# Mutating a nanobody against a DUF2283 domain-containing protein

A tyrosine stands out from one strand of this site, with threonines and acidic side chains nearby. It belongs to the target, a DUF2283 domain-containing protein from Cyanobacteriota, and the binder is a nanobody. All structures and effects here are computed rather than measured, with each outcome drawn from a comparison of predicted interfaces.

Target: MKLTYFPDTDTLYIDLADRPSTESEVLNENLIIDFDNQGRPVGITVEHYSQTVTTPAIEVSLSGELLPTSAAN

Starting nanobody: QVKLQESGGGLVQPGGSLRLSCASSVPIRSFYGVGWYRQAPGKQRELVAGIRYYGRADYADSVKGRFTISRDDAKNTVFLQMNSLTTEDTAVYYCNALLLRSSYKENYWGQGTQVTVSS

Predicted complex (target, then binder):
């Protein structure tokens, strides 16, 4: 997962998958989701991003792991 | 009324280059994204490249490293630089612009420009 901030438009892009987008839908006034040609989500556009934060920095915290397979059954 | 006009197509030898232009009657930044699709005879129209209003560009795997999408907001124009062309790139190339709002979604298409790569 990759995050990119575009300061000229105040846009945060959340890159969920390295696949091209062919379809997009508005989730709300500030959120647009992009889908590939199979309807799988590939990215999220967050508009007016600075209106939701009070600092000039983007902080990222990563926690958790992918769930282990059920091989121990 | 949104109008898109493609130009720059033509005949080129393999290994050659072309630059396509898509001129818009409205500001390019008013669209969520502008892109290029292509359709070869007997095939489905496929995405080639797209650029979103905030500057992110995406490419089909078949053209990565050879094609570059760009835009000039002052000229209301999106460009597709196509290098290292092969016969597989022969198609009609269409400009597409997506106008996307909370209650409104519209795709605009140009008329297309023919690109022919032949030896």
């Amino acid at each position: 997962m990759k995050l990119t901030y575009f300061p000229d438009t105040d846009t945060l892009y959340i890159d969920l998958a390295d696949r091209p987008s062919t379809e997009s839908e508005v989730l709300n006034e500030n959120l647009i989701i992009d889908f590939d040609n199979q309807g799988r989500p590939v990215g999220i556009t967050v508009e007016h991003y600075s209106q939701t934060v009070t600092t000039p920095a983007i902080e990222v915290s990563l926690s958790g792991e992918l769930l282990p397979t059920s091989a121990a059954n | 009324q949104v109008k898109l006009q493609e130009s720059g197509g033509g005949l080129v030898q393999p290994g050659g280059s072309l630059r396509l232009s898509c001129a818009s009657s409205v500001p390019i930044r008013s669209f969520y994204g502008v892109g290029w699709y292509r359709q070869a005879p007997g095939k489905q129209r496929e995405l080639v490249a797209g650029i979103r209003y905030y500057g992110r560009a995406d490419y089909a795997d078949s053209v990565k490293g050879r094609f570059t999408i760009s835009r000039d907001d002052a000229k209301n124009t999106v460009f597709l630089q196509m290098n290292s062309l092969t016969t597989e790139d022969t198609a009609v190339y269409y400009c597409n612009a997506l106008l996307l709002r909370s209650s409104y979604k519209e795709n605009y298409w140009g008329q297309g420009t023919q690109v022919t790569v032949s030896s």

Numbering is sequential along each chain, with no antibody scheme. That tyrosine is target Y13, and the nanobody initially meets it with Y54 and R56 of CDR2. All mutations are in the nanobody, and each design is built on and compared with the best design so far.

## Design 1: R56F and D58M

R56F with D58M, both in CDR2, is predicted to weaken binding. R56 lies against target Y13 and forms a salt bridge with target D15, while D58 has no steady contact. Phenylalanine cannot keep that bridge, but the variant has no reliable modelled position, so the cause stays open.

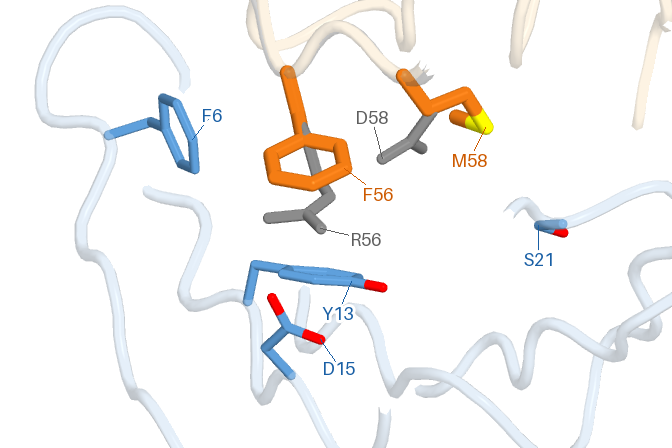
R56F and D58M near target F6, Y13, D15 and S21, with old side chains gray, new ones orange and target residues blue. These views use one predicted model apiece and draw its polar contacts as dashes; the text goes by what most predictions agree on, which may be fewer bonds.

## Design 2: R56F and L99R

Pairing R56F with L99R in CDR3 is predicted to be very harmful. The bridge to target D15 is again given up, and a charge replaces a leucine with no consistent target contact. The new side chains cannot be placed with confidence, and their effects cannot be separated.

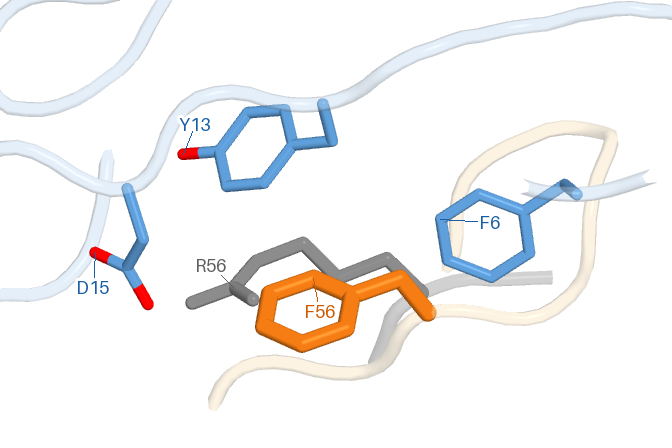
R56F beside target F6, Y13 and D15.

## Design 3: R29T and Y54N

With R29T and Y54N, predicted binding is much weaker. R29 in CDR1 only grazes target T9, whereas Y54 nestles among target F6, T9, T11, Y13 and T45 and hydrogen-bonds to T45. No clear binding mode emerges, plausibly because a small, polar asparagine cannot cover the same surface.

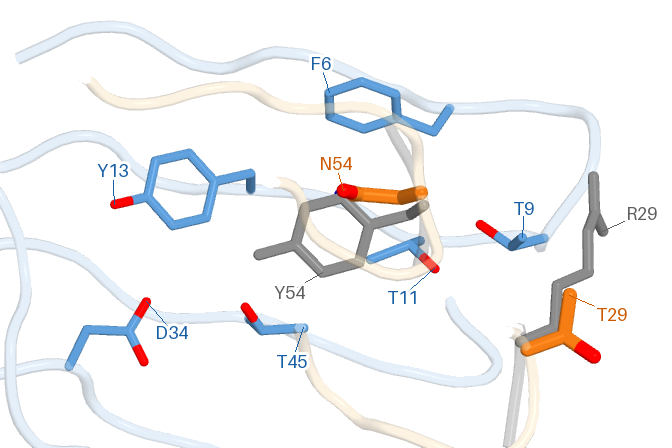
Y54N and R29T with target F6, T9, T11, Y13 and T45.

## Design 4: Y54F and L98F

Y54F plus L98F is predicted to destabilize the complex greatly. F54 keeps the ring but lacks the hydroxyl that bonds to target T45. L98 in CDR3 just brushes target S24, and extra bulk there might disturb the loop. The variant's placement is too uncertain to tell which matters.

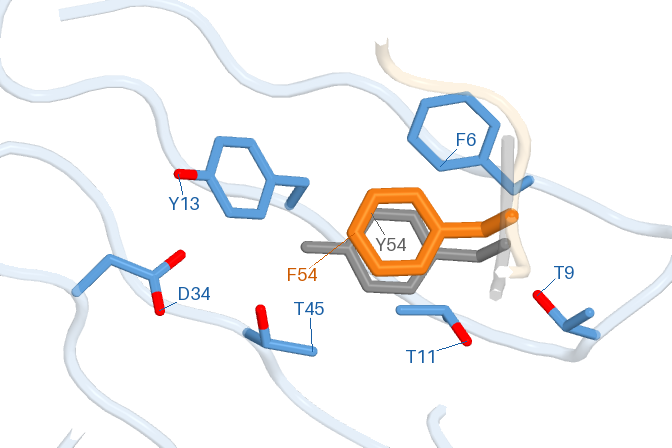
Y54F among target F6, T9, T11, Y13 and T45.

## Design 5: R52K and Y53F

The CDR2 mutations R52K and Y53F are together predicted to be harmful. R52 forms a salt bridge with target D34, and Y53 rests on target T9 while hydrogen-bonding to target E47. Lysine keeps the charge but phenylalanine cannot make the hydrogen bond, a possible cost that the unsettled model cannot confirm.

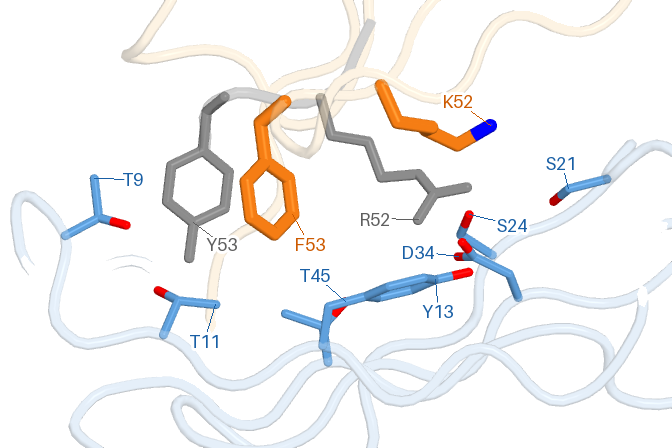
Y53F and R52K near target T9, T11, Y13 and D34.

## Design 6: R52K and K105G

Predicted binding is weaker with R52K and K105G. K105 in CDR3 pairs with target E23 and E25 and hydrogen-bonds to the backbone of target S24. Glycine has no side chain for any of this, which makes it the likelier cause, though the new contacts are unresolved.

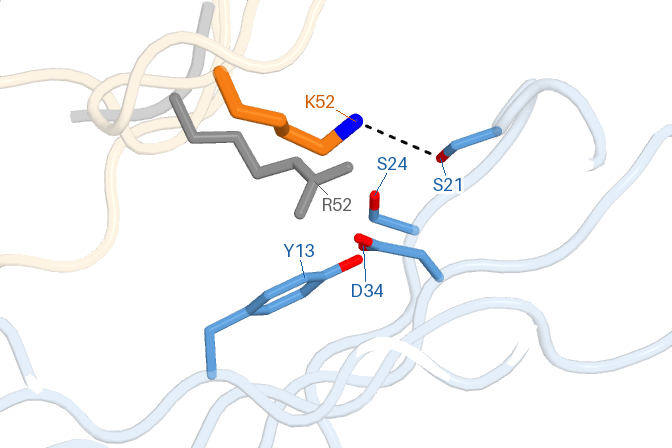
R52K with target Y13, S21, S24 and D34.

## Design 7: Y53W and R56Q

Y53W with R56Q is predicted to weaken binding sharply. Tryptophan is bulkier than tyrosine and lacks the hydroxyl that reaches target E47, while glutamine offers target D15 no charge. Either could explain why the nanobody finds no convincing fit.

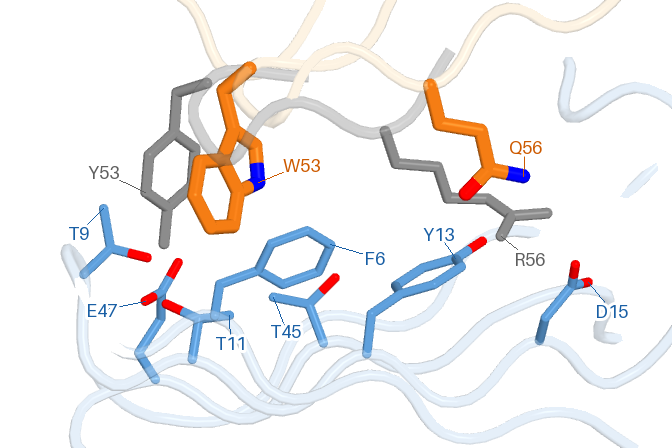
Y53W and R56Q near target T9, Y13, D15 and E47.

## Design 8: Y54S and R56H

Combining Y54S and R56H is predicted to be very harmful. Both original residues lean on target Y13. Serine removes a ring, and histidine is shorter than arginine and mostly neutral. Poorer coverage around that tyrosine is a reasonable inference, with no dependable structure to check it against.

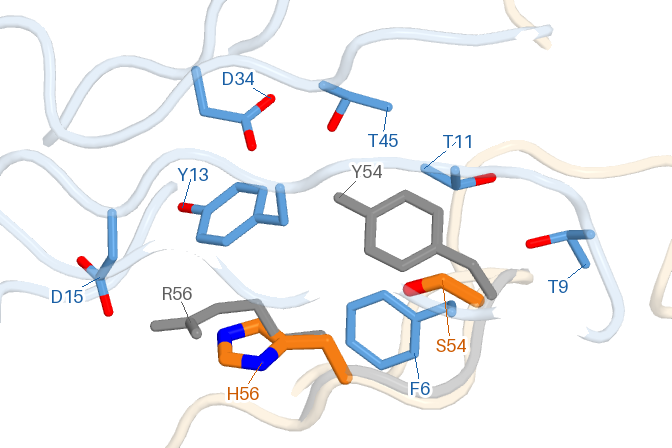
Y54S and R56H beside target F6, Y13, D15 and T45.

## Design 9: R52I and Y53E

R52I and Y53E are predicted to destabilize the complex severely. Isoleucine cannot form the bridge to target D34, and glutamate puts a negative charge where tyrosine bonds to target E47. The resulting geometry is uncertain, but these acidic strands probably disfavor a more negative CDR2.

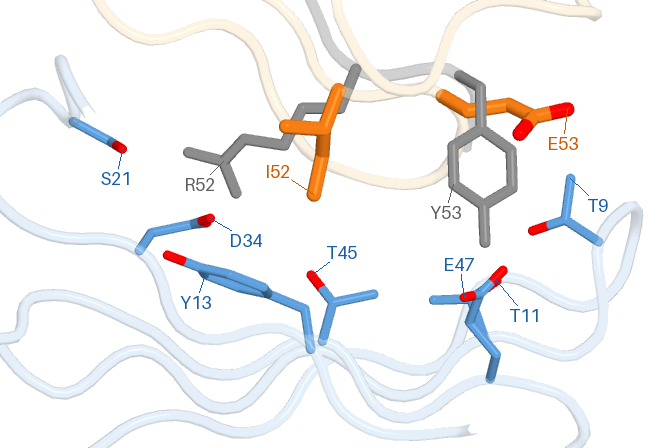
Y53E and R52I with target T9, Y13, D34 and E47.

## Design 10: Y53K and L100A

Y53K with L100A makes predicted binding far weaker. L100 in CDR3 covers target S24, V26 and I32, a largely nonpolar patch that alanine is probably too short to fill. Lysine could in principle pair with target E47, but it sacrifices the ring on target T9, and no trustworthy arrangement emerges.

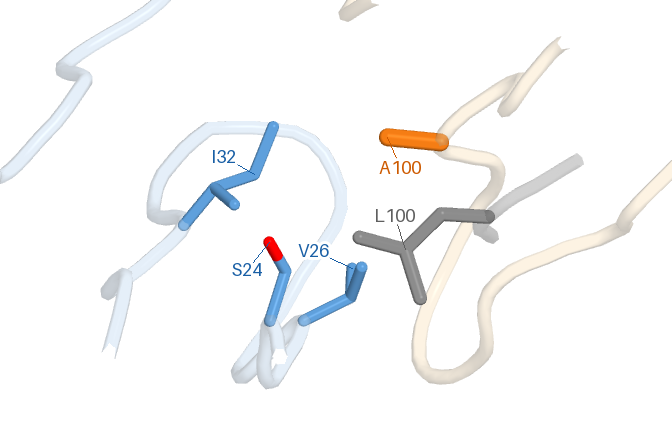
L100A facing target S24, V26 and I32.

## Design 11: R52H and L100F

R52H plus L100F is predicted to be strongly harmful, so the starting nanobody remains the best design so far. Histidine is a poor replacement for arginine opposite target D34, and a rigid ring may fit target V26 and I32 less well than leucine. The modelled complex is too uncertain to distinguish these explanations.

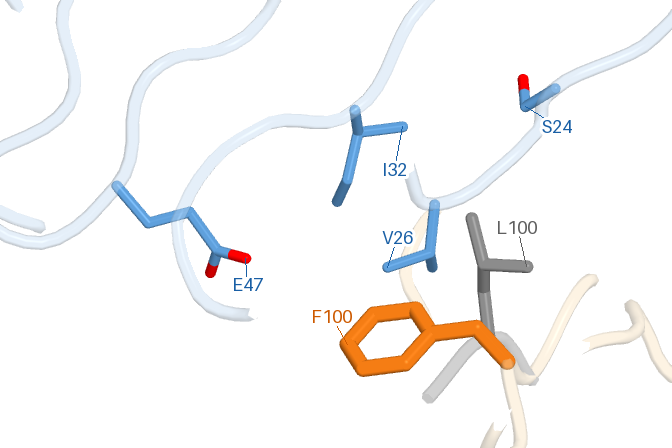
L100F near target S24, V26, I32 and E47.

## Design 12: Y54F and R101G

Y54F with R101G is predicted to strengthen binding, and both mutations carry forward. F54 loses the hydrogen bond but still sits among target F6, T9, T11, Y13 and T45, so the hydroxyl appears dispensable. Position 101 in CDR3 only skims target V26, before and after.

These contacts do not explain the gain. They do suggest that the trouble in design 4 comes from L98F or from that particular pairing.

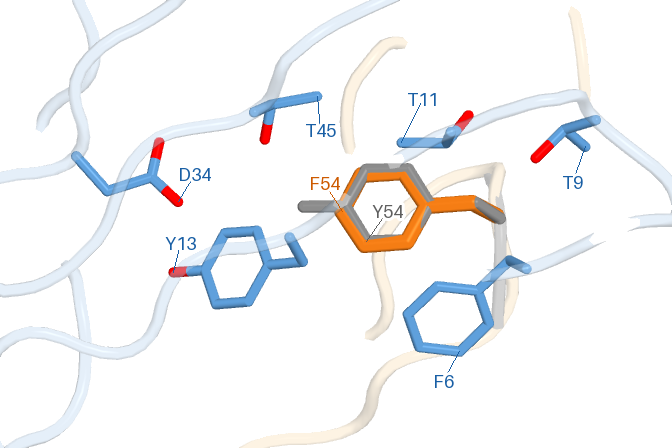
Y54F surrounded by target F6, T9, T11, Y13 and T45.

## Design 13: R56Y and L98E

Adding R56Y and L98E is predicted to weaken binding greatly, and neither is kept. Tyrosine cannot form a salt bridge with target D15, and glutamate replaces a leucine that hardly reaches target S24. With no credible docking to inspect, one guess is that L98 supports the shape of CDR3.

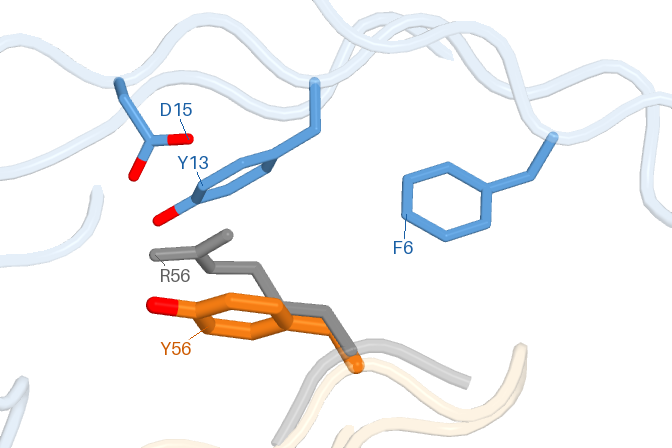
R56Y next to target F6, Y13 and D15.

## Design 14: G33T and R52K

G33T and R52K together are predicted to stabilize the complex, and this becomes the best design so far. In the parent design, R52 bridges to target D34 and both touches and hydrogen-bonds to target Y13. K52 keeps the bridge and the packing without that hydrogen bond.

Position 33 in CDR1 has no steady target contact as either residue. Threonine might stiffen the loop, but the contacts do not account for the improvement, and neither mutation is tested alone.

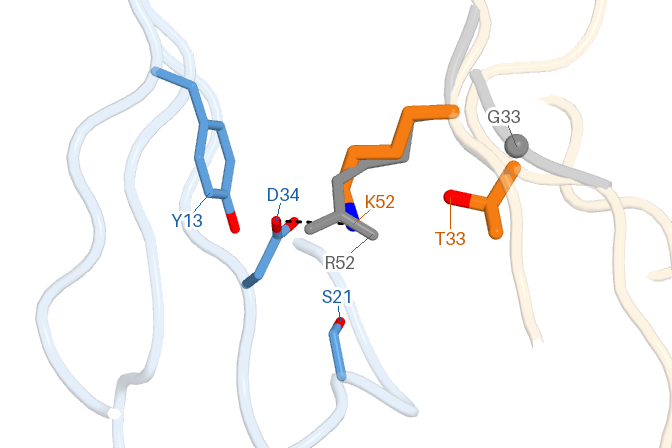
R52K and G33T with target Y13, S21 and D34.

## Design 15: F54D and L98D

With F54D and L98D, predicted binding is much weaker, and the pair is dropped. Aspartate replaces both the ring lying against target F6 and Y13 and the leucine near target S24. The nanobody no longer settles into a clear position, plausibly through lost packing and repulsion from an acidic surface.

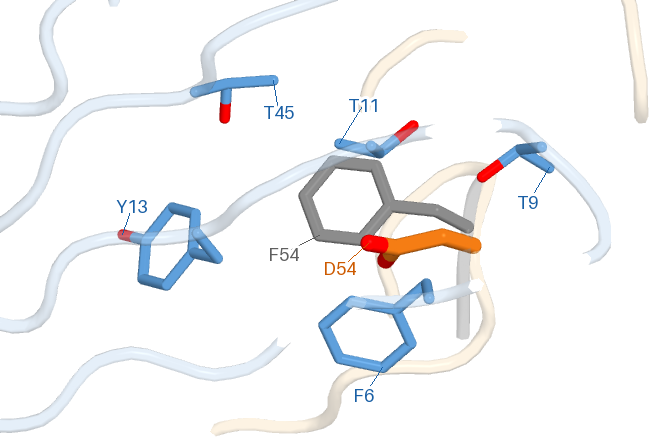
F54D among target F6, T9, T11, Y13 and T45.

## Design 16: R56F and G101L

R56F with G101L is predicted to be helpful, and both are kept. F56 gives up the salt bridge and lies against target Y13 and D15, while L101, like the glycine before it, makes only glancing contact with target V26.

Ring-to-ring packing may compensate for the lost charge. R56F also appears in designs 1 and 2, so its value may depend on the background, or its partner mutations there may cause those losses.

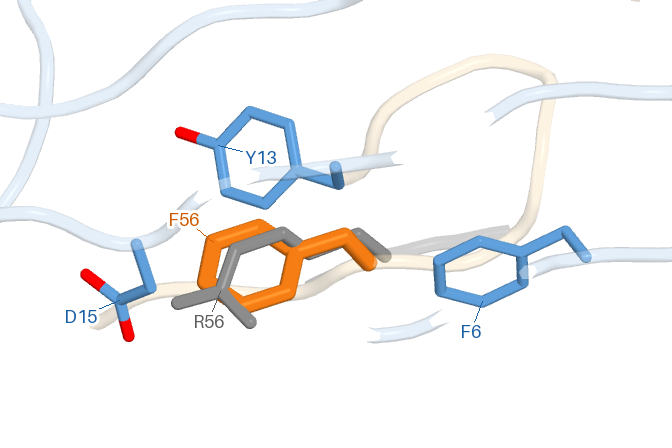
R56F alongside target F6, Y13 and D15.

## The final design

Design 16 is the best overall: QVKLQESGGGLVQPGGSLRLSCASSVPIRSFYTVGWYRQAPGKQRELVAGIKYFGFADYADSVKGRFTISRDDAKNTVFLQMNSLTTEDTAVYYCNALLLLSSYKENYWGQGTQVTVSS

It carries G33T, R52K, Y54F, R56F and R101L relative to the start. Its predicted binding is much stronger, although confidence in the modelled interface is only moderate.

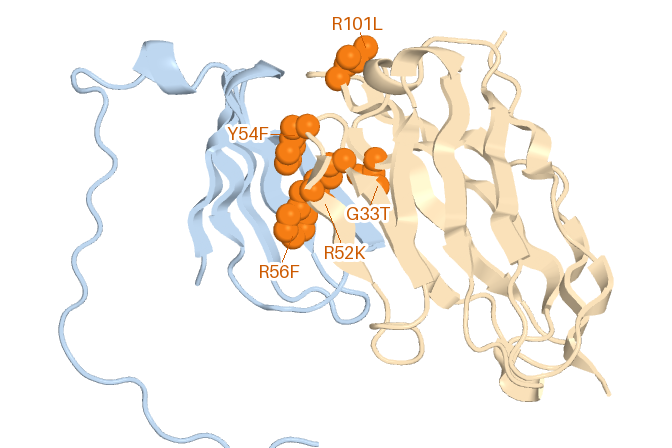
The final complex, with the target pale blue, the nanobody pale orange and side chains that differ from the start as orange spheres.

## What this target wants from a binder

The predictions favor aromatic side chains around target Y13. Nanobody position 54 accepts tyrosine or phenylalanine, and position 56 accepts arginine or, in the final background, phenylalanine. Nanobody Y53 rests on target T9 and hydrogen-bonds to target T11 and E47, and every design that replaces it fares worse.

They also favor positive charges opposite the surrounding acids: nanobody K52 with target D34, K105 with target E23 and E25, and framework K64 with target D18. Leucine at nanobody position 100 suits the patch at target V26 and I32. Nanobody Y32, never mutated, hydrogen-bonds to target D34 and T45, while nanobody L47 and D58 contact the target stretch from P20 to T22.

The predictions disfavor designs with small polar residues at nanobody position 54, acids at 53 or 54, no positive charge at 52 or 105, or replacements for L98 or L100. Because every mutation comes in a pair, each of these preferences is an inference from combinations.